Student: The target is a Roadblock/LAMTOR2 domain-containing protein from a Euryarchaeota archaeon, possibly just one domain of it. Its site spans a helical face, a strand edge and nearby loops.

The target sequence is: MIEDLLEQISNNSSVESCGIFDLNGLLIVSSGNKDHLDKISNSMHRILDENSKQFHSLDVEPINCITLIGEKGITLFWPLKESSALVLKIDGEGNLGMIRKQISELIPRIESLI

The starting minibinder, 75 residues long, is: SAAERIAGSVERTFGGPFDPAPIKRRPGETPDETFERARALVGDDPRLALLIESDRAVLVPAESTPALRERIAAQ

In silico complex, binder last:
Amino acid sequence: MIEDLLEQISNNSSVESCGIFDLNGLLIVSSGNKDHLDKISNSMHRILDENSKQFHSLDVEPINCITLIGEKGITLFWPLKESSALVLKIDGEGNLGMIRKQISELIPRIESLI
Amino acid sequence: SAAERIAGSVERTFGGPFDPAPIKRRPGETPDETFERARALVGDDPRLALLIESDRAVLVPAESTPALRERIAAQ
């Protein structure tokens, strides 16, 4: 079940929250504190939608992940199939490399369940 | 330019400057290695940093850090 998979992701002590959004920006499922996840997801989708031709022109497609690093932590955004998305918030002390690798390995399973 | 349009879109969306510079994947480098090299170039500056990643490159905010621009040019 997709809920069990998000719970597994949230068991990592560095993960503050995660959520999956559909093509309309509707939160399908989340784990942890969902505050502001929707605003971040919508902002990242806007970047992708407004600049698709520009990313193509720069030869940087497909966009696999967007990482926002700030004073309050790190937010990761993975575009999924059919314009859905996974958003993950982690604290700034987390091992970003290990988390990125773990989530990348789960993406095929996540996409199969949504 | 394509970079200028992306910069404008990010600035409107997040409220800060973003002058994207591509850190291209090197021959034999994995996408994770490219990302870590790009992240090392951005550094631990507590300012907002946005990294946009593909199989081929990572776009980093060159304008926010003159030292970053120099390190990118040295690549």

How do they fit together?

Tutor: All the structures and binding outcomes here are computed, and none is measured. The binder's first helix lies along the target from S43 to L58, while its second strand pairs with the target's backbone between N64 and I69. Each design alters the parent sequence, meaning the best one so far.

Student: How does swapping R to Y at position 12 affect recognition of the target?

Tutor: Predicted recognition suffers greatly. R12, on the first helix, forms a salt bridge with target E50, whereas the tyrosine design has no reliable placement. Tyrosine lacks the positive charge, which may explain the loss. The starting sequence remains the parent.

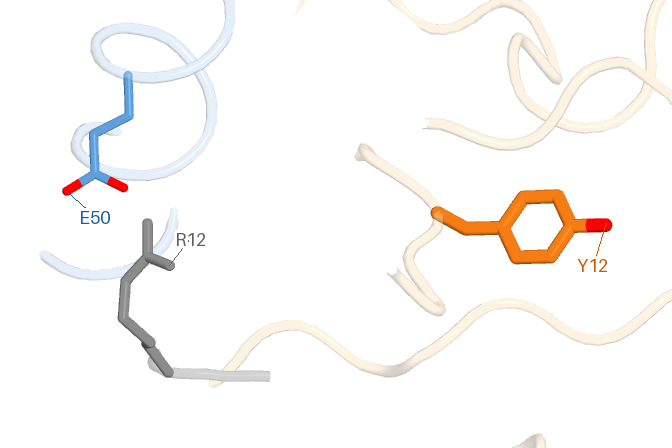
R to Y at position 12, overlaid on the parent's pose, with the old side chain gray, the new one orange and target E50 blue. Here and below, any dashes link polar atoms that lie close in one sampled model; the discussion ignores those that don't recur across predictions.

Student: Following D to P at position 32 and L to M at position 50, how does binding compare?

Tutor: It is predicted to be comparable, so neither swap is kept. Proline gives up the salt bridge to target R100. Methionine retains leucine's contacts with target M44, I66 and L68 and adds I47, suggesting that this greasy patch accepts another sizeable nonpolar side chain.

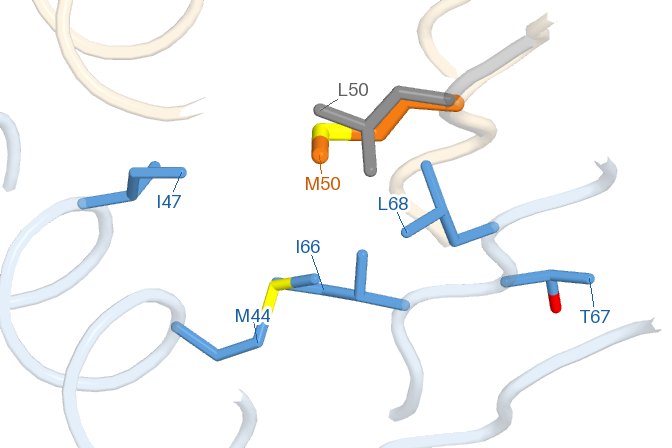
L to M at position 50, with target M44, I47, I66, T67 and L68.

Student: How would you characterise D to L at position 55?

Tutor: Severely impaired binding is predicted. Binder D55 hydrogen-bonds from a loop to target N64, which leucine's side chain cannot do. Aspartate may also help the loop turn, but the new pose is too uncertain to tell.

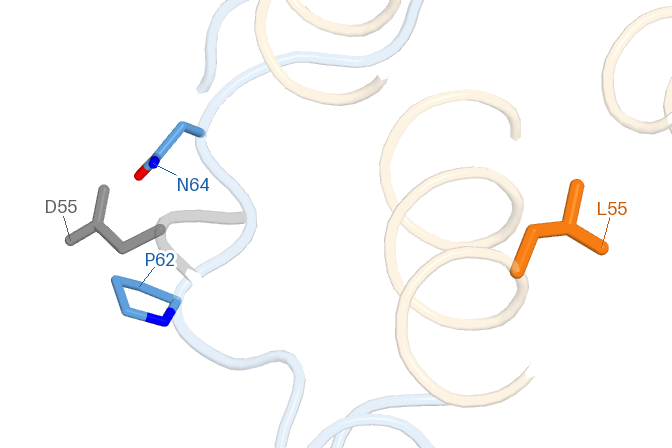
D to L at position 55, overlaid on the parent's pose, with target P62 and N64.

Student: What does V to W at position 10 do to recognition?

Tutor: Modelled recognition falls sharply. Binder V10 rests against target I47, and no dependable complex emerges with tryptophan. Its double ring is probably too bulky for the space between the helices.

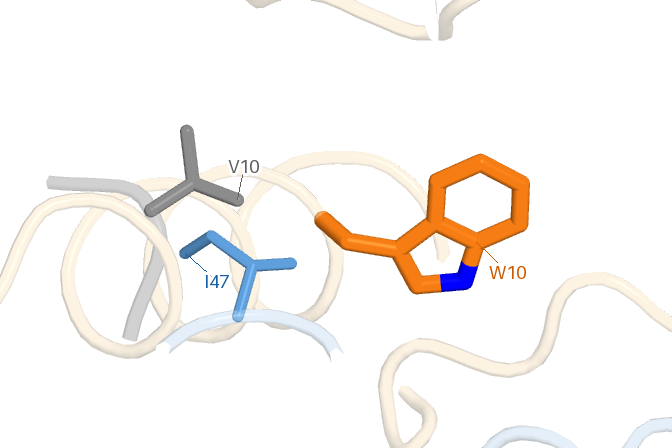
V to W at position 10, overlaid on the parent's pose, with target I47.

Student: How does R to V at position 5 compare with the parent sequence?

Tutor: It is expected to bind far worse. Binder R5 lies against target Q54, while the valine design cannot be placed with confidence. A short, branched side chain may both lose that reach and weaken the helix.

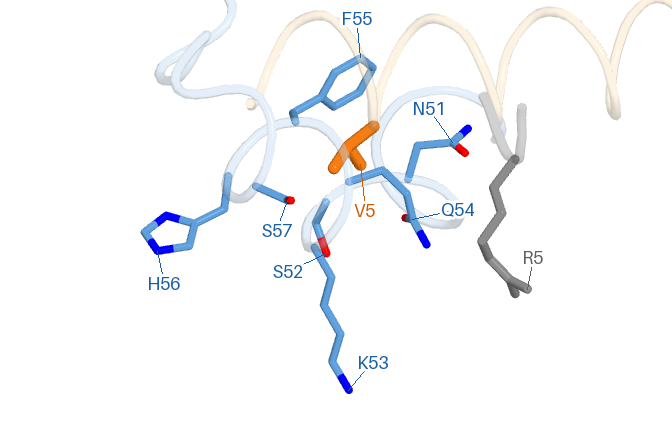
R to V at position 5, overlaid on the parent's pose, with target N51 through S57.

Student: What is the outcome of A to V at position 49 with L to R at position 59?

Tutor: Predicted binding is badly impaired, with no trustworthy pose. In the parent, A49 pairs with the backbone of target I69, and L59, on the third strand, touches target F55 and V60. Putting a charge against those nonpolar residues could be costly, but neither swap is isolated.

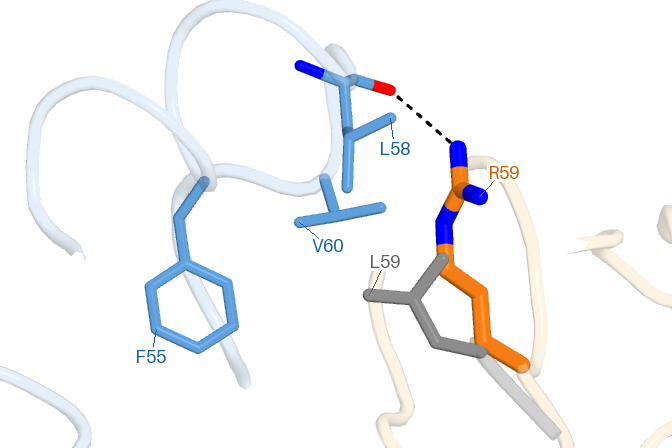
L to R at position 59, with target F55, L58 and V60.

Student: Could you help me understand the effect of A to R at position 49?

Tutor: Predicted recognition improves, and this becomes the parent sequence. Arginine keeps the backbone hydrogen bond to target I69 and now also leans on that residue, probably using the long hydrocarbon stem that alanine lacks. Binder F14 also gains contact with target L68.

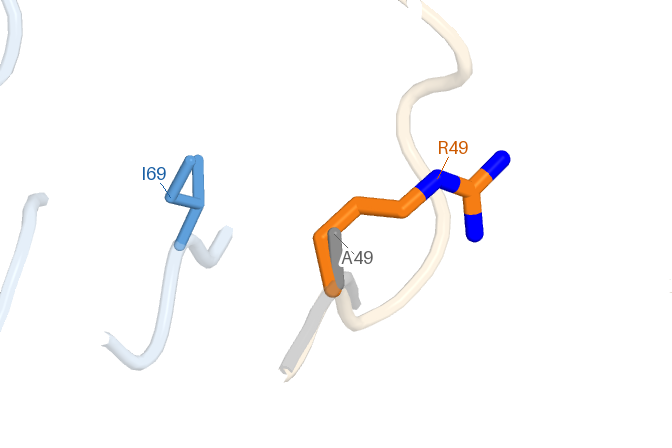
A to R at position 49, with target I69.

Student: After E to Y at position 53 and S to I at position 54, how does the binder compare?

Tutor: It binds far worse in the prediction, and its placement is unresolved. Binder E53 pairs with the backbone of target N64 and C65 and forms a salt bridge with R100, while binder S54 hydrogen-bonds to the backbone of target V60. Losing serine's small polar group or adding bulk may disrupt this strand end, and either swap could be responsible.

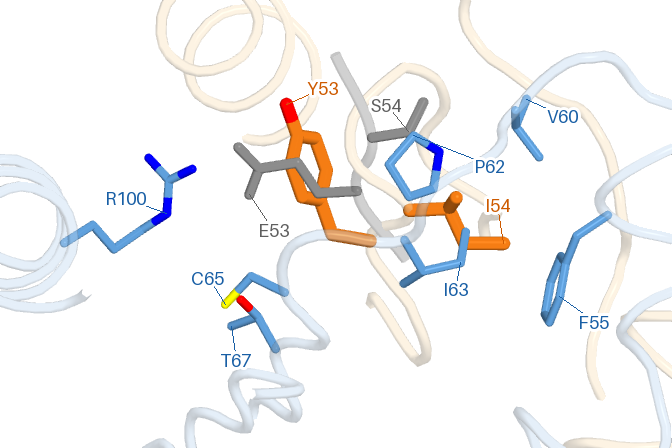
E to Y at position 53 and S to I at position 54, overlaid on the parent's pose, with target residues including V60, C65 and R100.

Student: How would you describe the outcome of T to E at position 13?

Tutor: Improved binding is predicted, and the swap is carried forward. Threonine touches target S43 and I47 from the first helix. Glutamate keeps both contacts, hydrogen-bonds to S43 and forms a salt bridge with target R46, so matching that positive charge likely helps.

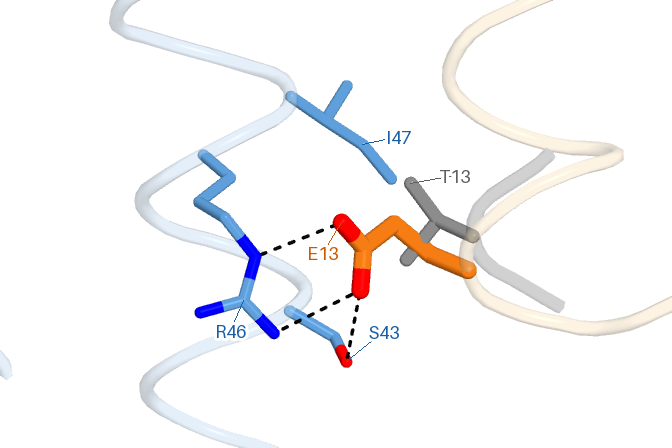
T to E at position 13, with target S43, R46 and I47.

Student: How does recognition respond to R to L at position 49 with L to V at position 50?

Tutor: It is predicted to suffer, so the parent stands. Leucine at 49 preserves the backbone bond to target I69 but loses the packing. Binder L50 nestles against target M44, I66 and L68, whereas valine only grazes I66, T67 and L68. Either side chain may now be too short.

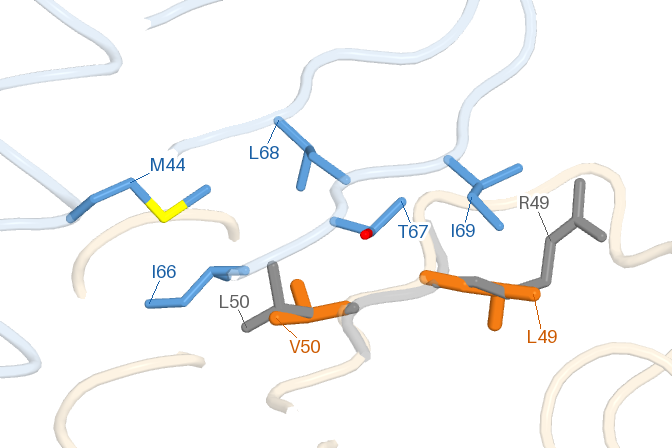
R to L at position 49 and L to V at position 50, with target M44 and I66 through I69.

Student: Following D to R at position 44 and R to K at position 47, how does binding compare?

Tutor: It is computed to be better, and both swaps join the parent sequence. Neither loop position has a stable target contact beforehand. Afterwards K47 still has none and R44 just brushes target E93, but binder R39 and R49 both gain salt bridges to E93. Replacing a nearby negative charge may encourage this, although binder L50 loses contact with target M44.

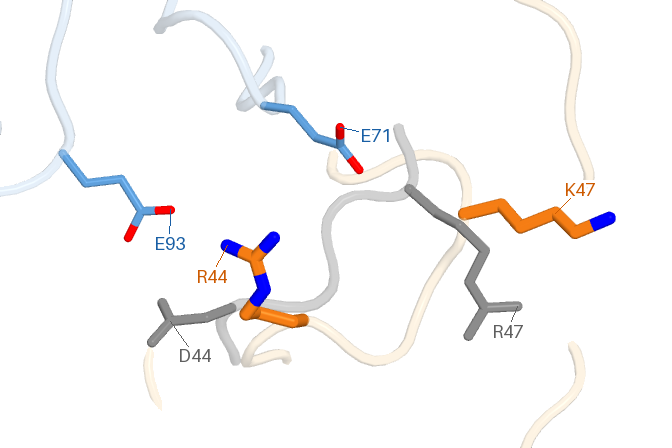
D to R at position 44 and R to K at position 47, with target E71 and E93.

Student: What comes of L to F at position 51 with P to V at position 61?

Tutor: Modelled binding improves, and both are kept. Phenylalanine retains leucine's backbone bond to target T67 and adds packing against T67 and I69. Position 61 makes no lasting contact either way, though valine may suit its strand better than proline. Elsewhere, binder P22, K47 and L48 gain contacts with target L58, E71 and L68 respectively, while binder V10 and F14 ease off target I47. The credit cannot be divided between the swaps.

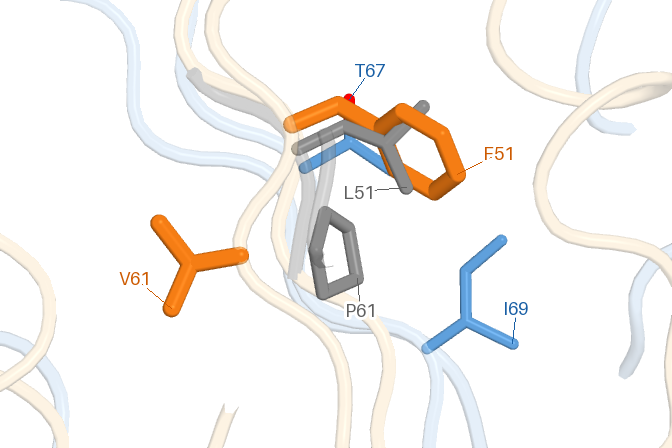
L to F at position 51 and P to V at position 61, with target T67 and I69.

Student: What happens to recognition with S to R at position 9 and F to V at position 14?

Tutor: It suffers in the prediction. Binder S9 hydrogen-bonds to target E50 and N51. Arginine forms a salt bridge with E50 but sits near the target's positive R46, and binder R12 loses its own bridge. Binder F14 covers target S43, M44 and L68, while valine scarcely reaches L68. Charge crowding, lost packing or both could be responsible.

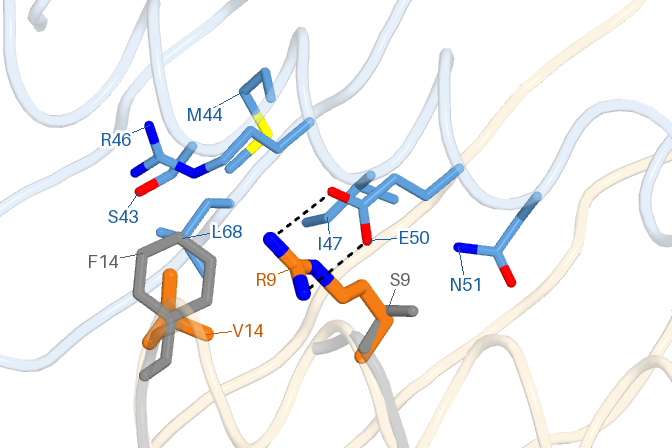
S to R at position 9 and F to V at position 14, with target residues including M44, R46, E50 and L68.

Student: With A to S at position 2 and R to M at position 49, how does the design compare?

Tutor: It is expected to bind comparably, so the parent stays. Serine keeps alanine's contacts with target Q54 and L58 and adds a hydrogen bond to S57. Methionine loses the bridge to target E93 but keeps the backbone bond and packing at I69, consistent with length being useful here.

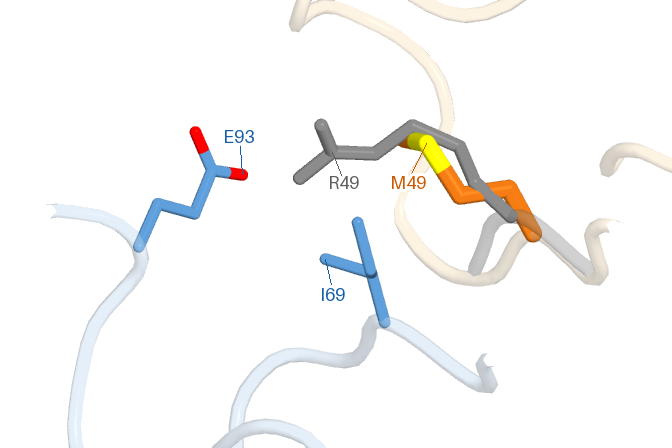
R to M at position 49, with target I69 and E93.

Student: How would you characterise K to R at position 47?

Tutor: Predicted binding is essentially unchanged, and lysine stays. Both side chains lie against target E71 and form a salt bridge with it. This reversal suggests that the earlier paired gain owes more to the swap at position 44.

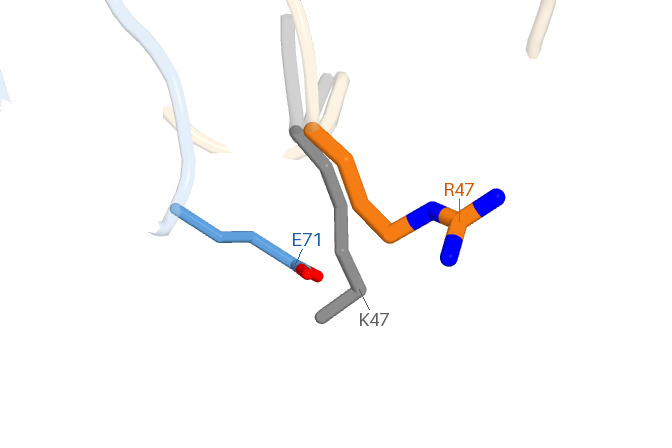
K to R at position 47, with target E71.

Student: How does A to L at position 3 affect recognition?

Tutor: It looks much the same in the prediction, so alanine stays. Leucine settles against target L58, which alanine only skims, but binder P22 loses its contact there. One contact may simply replace another.

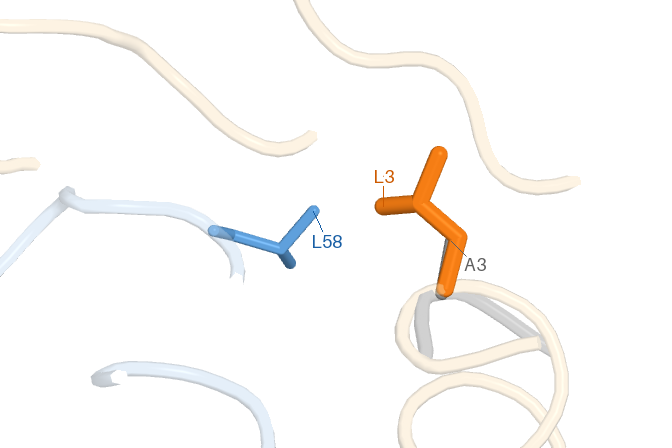
A to L at position 3, with target L58.

Student: After D to W at position 32, how does binding compare with the parent's?

Tutor: It is modelled as comparable, and the swap is not kept. This position on the second helix trades a salt bridge with target R100 for packing against L96, G97 and R100, perhaps an even exchange.

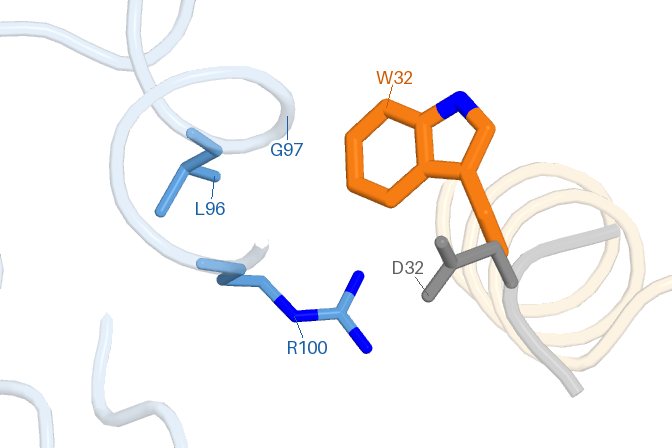
D to W at position 32, with target L96, G97 and R100.

Student: What is the outcome of V to W at position 10 with I to W at position 52?

Tutor: Greatly impaired binding is predicted. Binder V10 only grazes target I47, while W10 presses on M44 and I47. Binder I52 meets target F55, V60, I63 and I66, while W52 loses V60 and adds the target's M44, I47 and L48. Meanwhile binder F14 loses target L68, and binder L50 loses target M44. The large rings may displace useful neighbours, and W10 is already unfavourable alone.

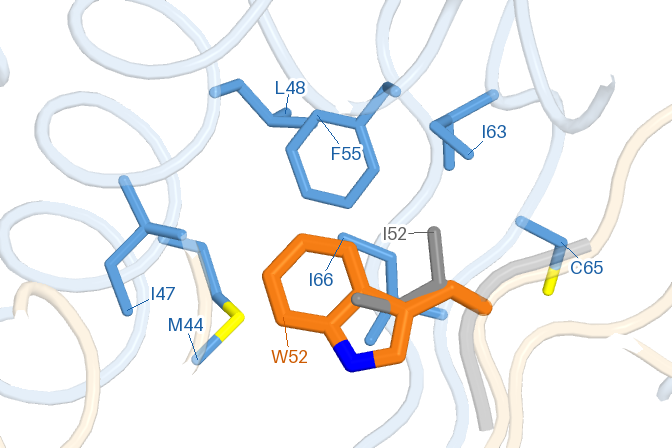
I to W at position 52, with target M44, I47, L48, F55, I63, C65 and I66.

Student: What does E to T at position 53 do to recognition?

Tutor: Predicted recognition is about the same, so glutamate stays. Threonine keeps the backbone bonds to target N64 and C65, although the salt bridges to target R100 from binder positions 53 and 32 both disappear. Strand pairing appears to matter more here than charge.

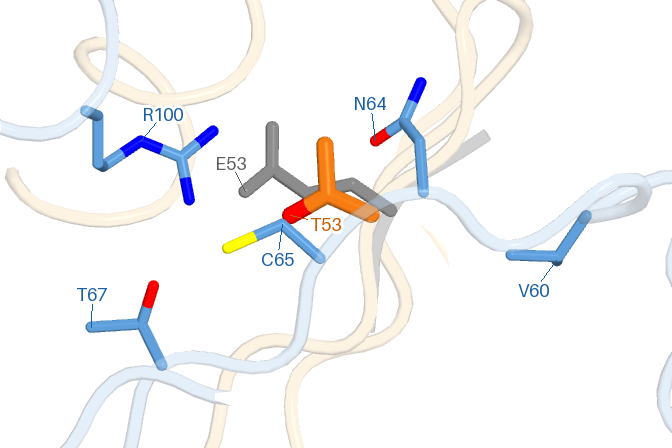
E to T at position 53, with target V60, N64, C65, T67 and R100.

Student: Which design is best overall?

Tutor: The one carrying T to E at position 13, D to R at 44, R to K at 47, A to R at 49, L to F at 51 and P to V at 61. It is predicted to bind far better than the start, with a confidently modelled interface.

Its sequence is: SAAERIAGSVEREFGGPFDPAPIKRRPGETPDETFERARALVGRDPKLRLFIESDRAVLVVAESTPALRERIAAQ

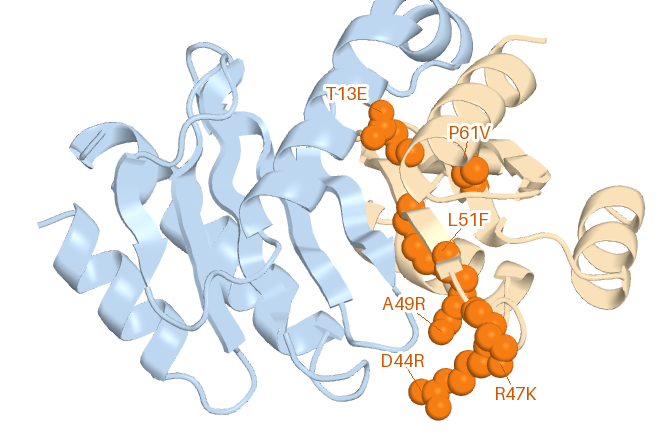
The whole final complex, with the target pale blue, the binder pale orange and side chains that differ from the start as orange spheres.

Student: So what does this target want from a binder?

Tutor: The predictions favor a strand whose backbone at positions 49, 51 and 53 pairs with target I69, T67, C65 and N64. Along it, they favor a long side chain at 49, leucine or perhaps methionine at 50, and isoleucine at 52 against the nonpolar patch. Phenylalanine at 51 does well alongside valine at 61.

On the first helix, they favor R5 against target Q54, R12 opposite target E50 and E13 opposite target R46. They also support positive side chains around target E93 and E71, and a hydrogen-bonding D55 beside target N64. Evidence for keeping the binder's small polar S9 and S54 and nonpolar F14 and L59 comes only from paired swaps, while the salt bridges to target R100 look dispensable.

They argue against tryptophan at 10, nonpolar replacements around 54 and 55, and probably shrinking 14 or 50. Extra contact seems useful only when it leaves the important neighbouring interactions intact.